# Side-chain replacements in a nanobody against a Microvirga dehydrogenase

The target was a dehydrogenase from Microvirga.

Target sequence: MSRFNAMQAEACYDQIEQDIIRAYVQLALTPDHADGSRTIRLAQFGAVEVRLSEAPLEDTPPTVPPFWVEIYSYESDSIVDSCGCFEFDEDELSAAVELVIEAQQGQLLH

Starting nanobody, numbered sequentially along the chain: QVQLQESGGGLVQPGGSLRLSCAASGFTVSDMGMSWVRQAPGEGREWVSSITPRRGNTYYADSVKGRFTIARDNVKNTLYLLMDSLKSDDTAVYYCAKGAKNGMMFANYDYWGQGTQVTVSS

Co-folded model of the target and the binder:
Amino acid sequence: MSRFNAMQAEACYDQIEQDIIRAYVQLALTPDHADGSRTIRLAQFGAVEVRLSEAPLEDTPPTVPPFWVEIYSYESDSIVDSCGCFEFDEDELSAAVELVIEAQQGQLLH
Amino acid sequence: QVQLQESGGGLVQPGGSLRLSCAASGFTVSDMGMSWVRQAPGEGREWVSSITPRRGNTYYADSVKGRFTIARDNVKNTLYLLMDSLKSDDTAVYYCAKGAKNGMMFANYDYWGQGTQVTVSS
């Protein structure tokens, strides 16, 4: 039972990771908003939507990540959590996956 | 209604330190992206630092990285900017800004404080 649960948790982690990578590739083909940013919906869990956003190149300081995984709440009409990524290296991608898992779990407990 | 009030500015010698405070009301500071933005005389506003909602990741402009620290106190509902190793180029009015609901917190703000003056001179 606990080994099966660990395998299920690992599969969920891997699927979220692959979904983020797919969205990152797709974002390059997404038209800019008026302010030069780009956004794609990655997932929706109950009252929250997970987004992948790219900040406008000219307006983004070099010490600020250009890519953001964001949790948008329909209830508050706002971004309620986020993490920034420069290149989705192993540490950044892991942090982004954990953000999505936390958002999903928050809606299941809701 | 959202209100932001900065304090802690003043006159300081180069190499000195200051702590700026931003008391917030009408929202919880940990629920929103929060930023410090400064404006030197005759110049546009320059983003200084941001802290993300909830998990509190921090980001800094190149010009202040390693010298400034953004922090928040959720009990007092207050944002801080701890400034060390101050230089004359840090002279500016410093504003506390609340991130817009649907925008980048380092560029999009929906509420601002009145600002607090920091002057670094020998």

All structures and effects described here were predicted by a model, and none was tested in an experiment.

## The aromatic residues around target Trp68

The first step, Y59M in the nanobody's CDR2, made predicted affinity fall sharply. Tyr59 had rested against target Pro65 and Trp68, whereas the methionine variant could not be placed reliably on the target. A flexible chain was probably a poor substitute for a flat ring beside these cyclic side chains. The starting design remained the parent, the best design so far and the basis for the next replacement.

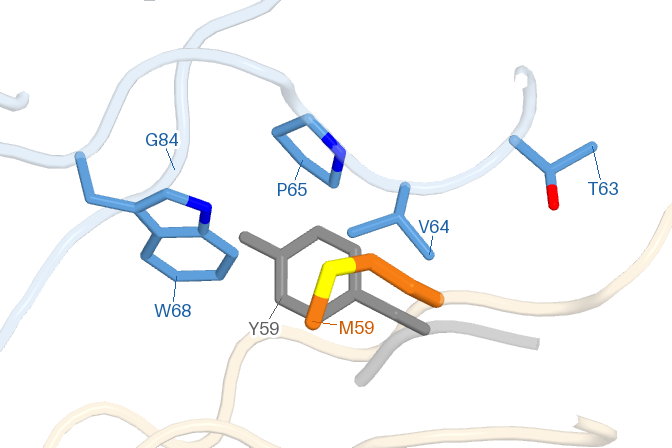
Y59M near target Val64, Pro65 and Trp68, with the old side chain in gray, the new one in orange and target residues in blue. These views use one predicted model apiece and draw its polar contacts as dashes; the text follows the consensus of the predictions, so the two can differ.

F106V, in CDR3, was far inferior to the parent by the score. Phe106 had lain against target Ala55, Thr60, Pro61, Val64 and Trp68, and with valine the binding mode became uncertain. Although also hydrophobic, valine was likely too short to span this patch.

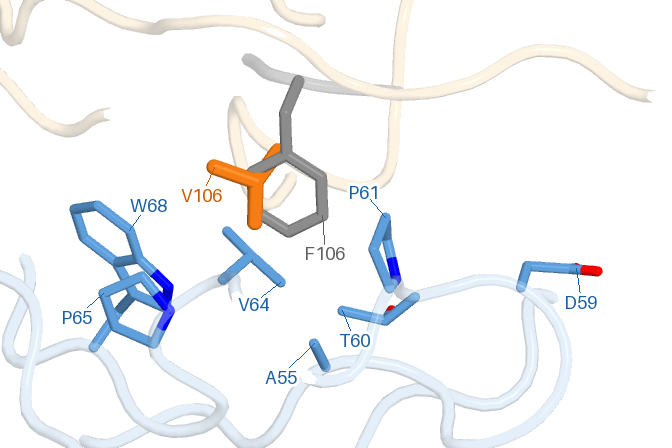
F106V among target Ala55, Thr60, Pro61, Val64 and Trp68.

## CDR2 and the surface around target Asp81

With R55D, predicted binding was much weaker. The binder's Arg55 had formed salt bridges with target Asp81 and Glu102 and leaned on Leu99. No dependable complex emerged with aspartate, which presumably turned attraction to those acidic residues into repulsion.

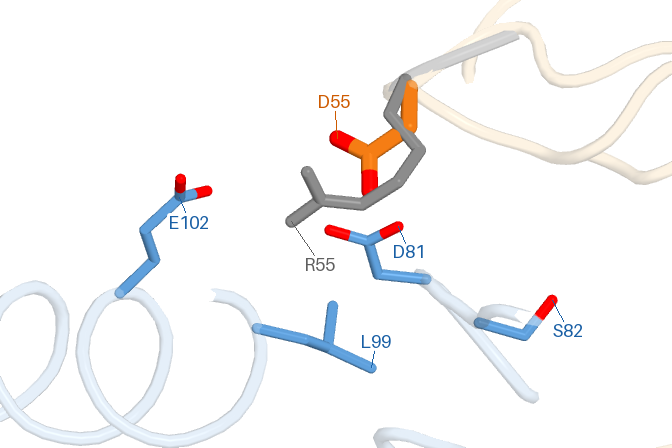
R55D overlaid on the parent's pose, beside target Asp81, Leu99 and Glu102.

Next door, R54A raised predicted affinity, and this variant became the parent. Arg54 had also formed salt bridges with target Asp81 and Glu102, while alanine simply touched Asp81. Elsewhere, binder Asp62 lost contact with target Thr63. These losses did not explain the gain, though the adjacent arginines may have been competing for the same acidic partners.

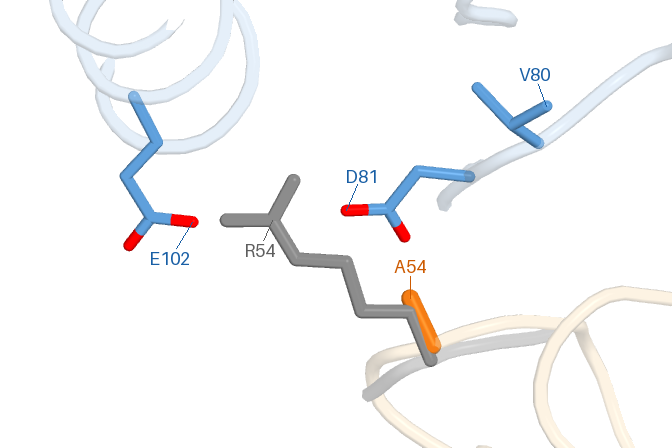
R54A beside target Val80, Asp81 and Glu102.

The N57I variant underperformed the new parent in silico by a wide margin. Asn57 had only grazed target Ser82, yet isoleucine left the nanobody without a convincing placement. So faint a contact offered little explanation. Perhaps a branched, nonpolar residue did not suit the shape of the loop.

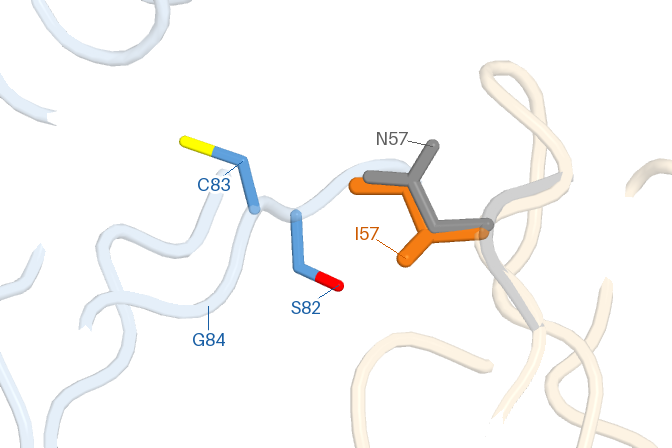
N57I superimposed on the parent's pose, near target Ser82, Cys83 and Gly84.

Predicted affinity fell steeply with R55G. Glycine removed the side chain that had paired with target Asp81 and Glu102, and the modelled complex became unreliable. Because this replacement added no negative charge, it suggested that losing arginine was costly even without repulsion.

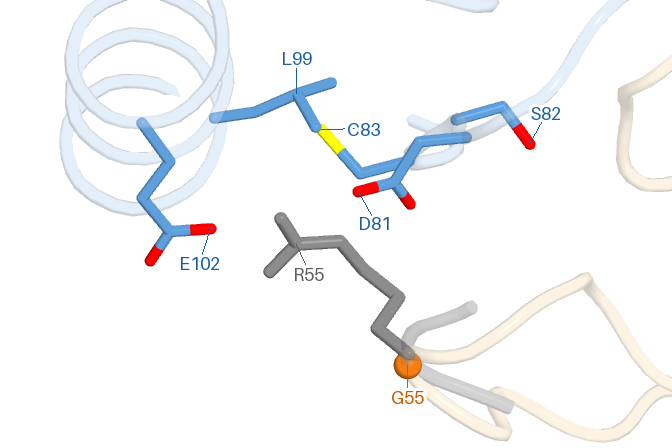
R55G laid onto the parent's pose, with target Asp81, Leu99 and Glu102.

## Along the target strand from Asp77 to Ser82

K101R, in CDR3, gave much weaker predicted binding. The parent's Lys101 had sat against target Asp77 and Ser78, but no trustworthy arrangement was found for the arginine variant. The positive charge was preserved, so the difficulty may have been fitting the broader guanidinium group.

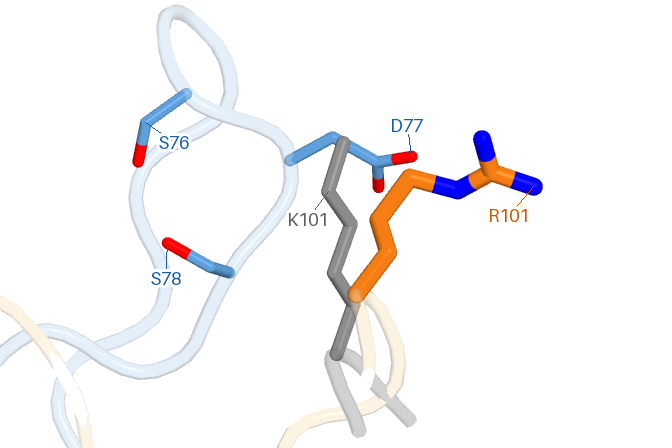
K101R overlaid on the parent's pose, near target Ser76, Asp77 and Ser78.

Back in CDR2, A54Y proved greatly inferior by the score. Ala54 had tucked against target Asp81, and with tyrosine the nanobody's position was in doubt. A site that had accommodated flexible arginine and favored alanine seemed poorly suited to a rigid ring.

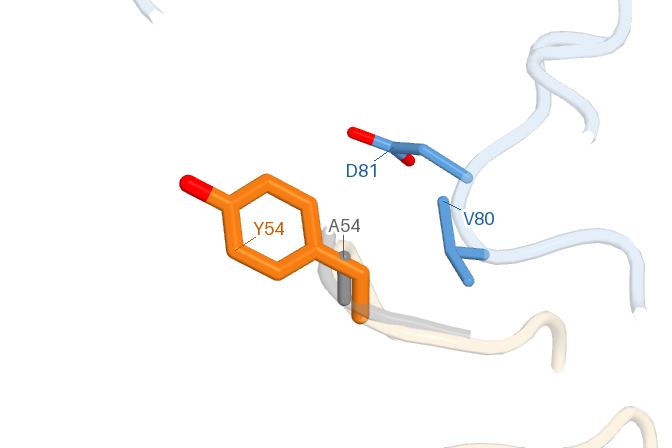
A54Y next to target Val80 and Asp81.

The next step, R55H, underperformed heavily in silico. Arginine's salt bridges to target Asp81 and Glu102 gave way to an ill-defined interface. Being shorter and mostly uncharged at neutral pH, histidine probably supplied neither the reach nor the charge for that pairing.

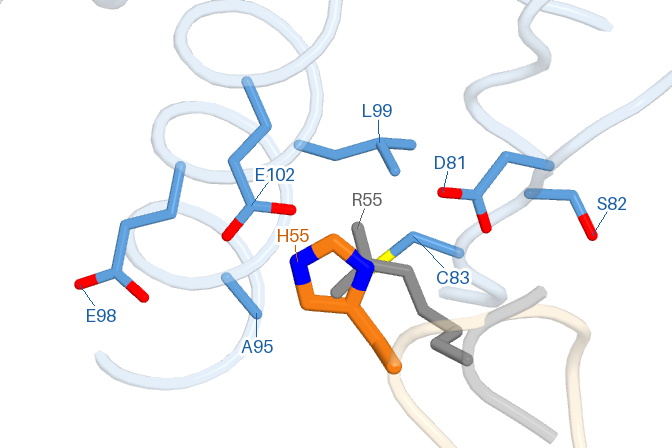
R55H with target Asp81, Leu99 and Glu102.

## CDR3 beside target Trp68 and Ser82

Predicted affinity rose with M105F. Met105 had scarcely reached target Trp68, whereas phenylalanine packed against it, and binder Arg55 also gained packing against target Asp81. The flat, nonpolar ring likely gave the tryptophan a better matching surface. This replacement was carried forward alongside R54A.

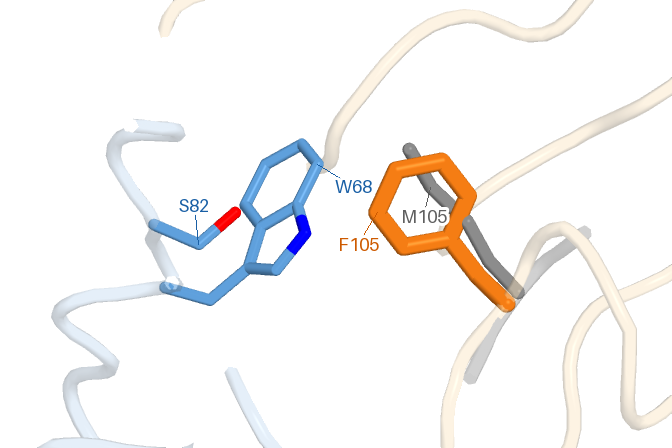
M105F beside target Trp68 and Ser82.

At the same position, F105Y was inferior by the score to the new parent. Tyrosine formed a hydrogen bond with target Ser82 but gave up the packing against Trp68. The polar contact apparently did not repay that loss, perhaps because a hydroxyl must shed water to bond at an interface. Phe105 stayed.

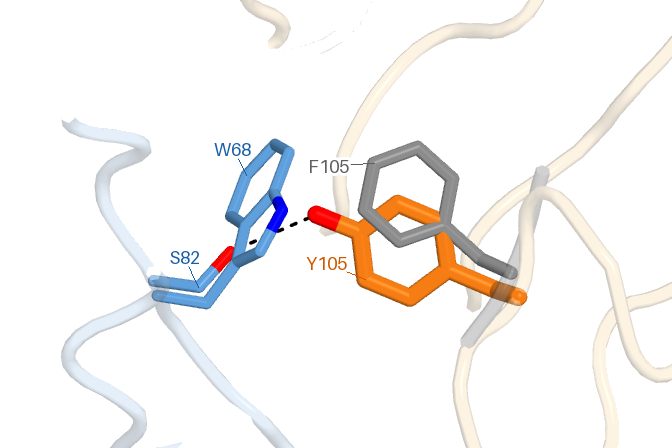
F105Y with target Trp68 and Ser82.

## CDR2 opposite target Val80, Asp81 and Glu102

R55M left predicted binding far weaker. In this parent, Arg55 had packed against target Asp81 and Leu99 while forming salt bridges with Asp81 and Glu102. Methionine offered a long chain without a charge and yielded no credible binding mode. Together with the aspartate, glycine and histidine results, this pointed to a need for positive charge at the end of a long side chain.

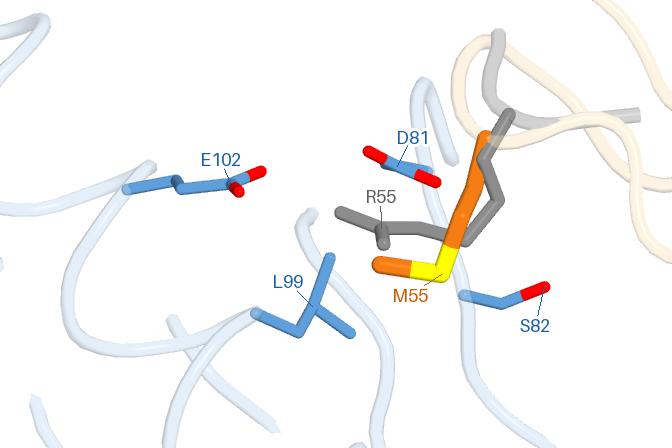
R55M near target Asp81, Leu99 and Glu102.

With A54F, predicted affinity fell a long way. Phenylalanine touched target Val80 instead of Asp81, while binder Pro53 lost its own contact with Val80. The ring may have displaced its neighbor, which would agree with the poor showing of tyrosine here.

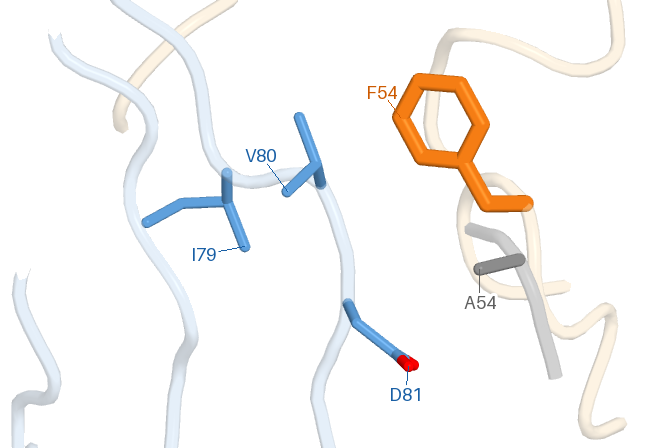
A54F beside target Ile79, Val80 and Asp81.

## The loops over the target's strands

The CDR3 replacement M104F outperformed the parent in silico and was retained. Met104 had contacted target Ala55 and Trp68. Phenylalanine kept those partners and also reached Ser37, Ser53, Glu54 and Pro56, suggesting that its broad ring covered a surface that methionine had left partly open.

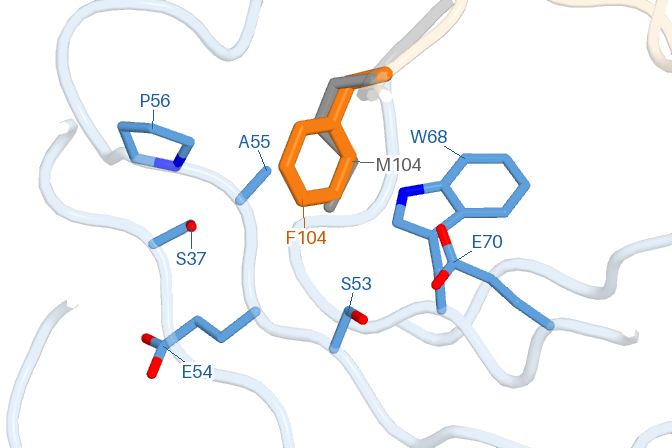
M104F among target Ser37, Ser53, Glu54, Ala55, Pro56 and Trp68.

Against this parent, P53G in CDR2 was far inferior by the score. Pro53 had rested on target Val80, whereas glycine made no lasting contact. In CDR3, binder Asn102 also lost its hydrogen bond to target Arg51 and its packing against Tyr72. Exchanging rigid proline for flexible glycine may have loosened the interface well beyond the replaced residue.

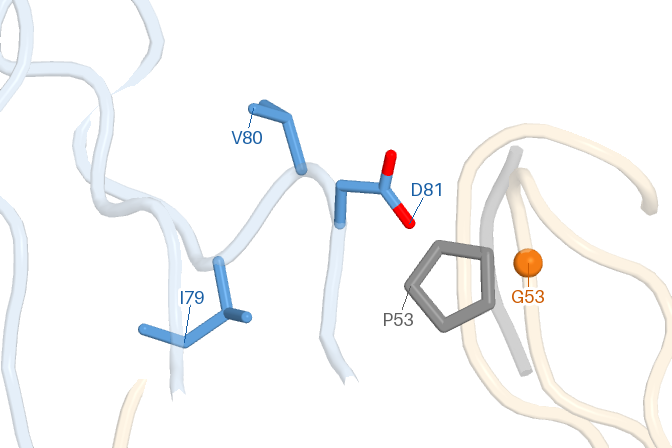
P53G near target Ile79, Val80 and Asp81.

Predicted binding was weaker with N102F. Asn102 had hydrogen-bonded to target Arg51 and lain against Tyr72, but phenylalanine found no stable partner. Binder Lys101 lost its contact with target Ser78 and its backbone hydrogen bond to Ile79, and binder Phe104 no longer touched target Glu54. Added packing between binder Arg55 and target Leu99 evidently did not compensate. The small polar amide probably helped seat this stretch of CDR3.

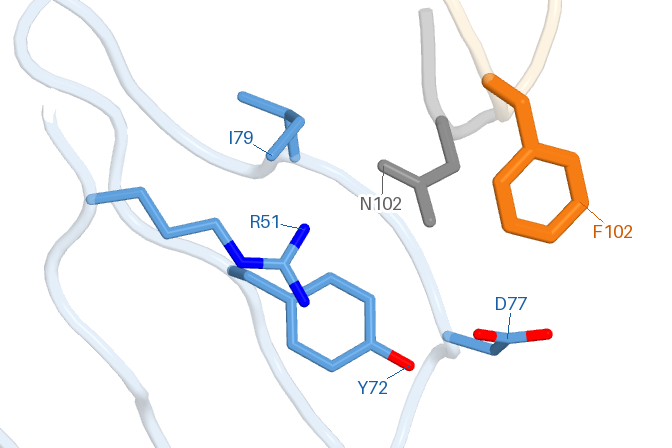
N102F with target Arg51, Tyr72, Asp77 and Ile79.

## The interface as a whole

The best design overall combined R54A, M105F and M104F, and it was far superior to the starting nanobody by the score.

Final sequence: QVQLQESGGGLVQPGGSLRLSCAASGFTVSDMGMSWVRQAPGEGREWVSSITPARGNTYYADSVKGRFTIARDNVKNTLYLLMDSLKSDDTAVYYCAKGAKNGFFFANYDYWGQGTQVTVSS

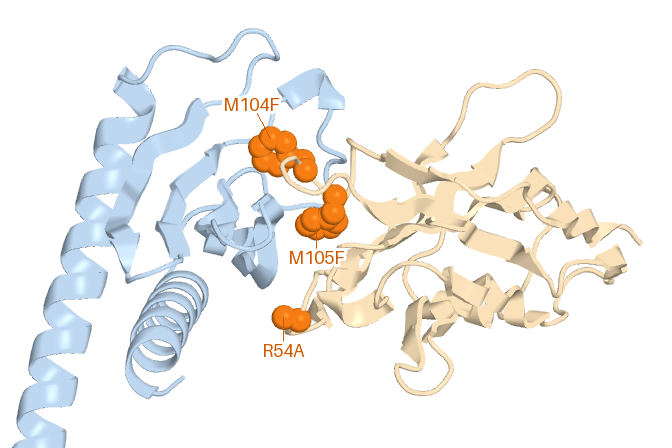
The final complex, with the target in pale blue, the binder in pale orange and the side chains from R54A, M104F and M105F as orange spheres.

The predictions favored a binder that surrounded target Trp68 and the nearby Ala55, Pro61, Val64 and Pro65 with aromatic rings: tyrosine at binder position 59 and phenylalanine at 104, 105 and 106. The framework bordered this cluster, with Trp47 against target Pro61 and Val64, and Tyr60 and Asp62 at target Thr63, although no step varied these positions.

Around target Val80, Asp81 and Glu102, the preferred CDR2 had a rigid Pro53, a small Ala54 and a long, positively charged Arg55. In CDR3, the predictions favored keeping Lys101, whose backbone paired with target Ile79, and Asn102, which met target Arg51 and Tyr72.

They argued against giving up the rings at binder positions 59 and 106, the charge at 55 or the proline at 53, and against isoleucine at 57, arginine at 101 or a hydroxyl on the ring at 105. Aromatic bulk was also disfavored at 54 and 102. Among the replacements tried, new rings raised predicted affinity only where they packed against target Trp68.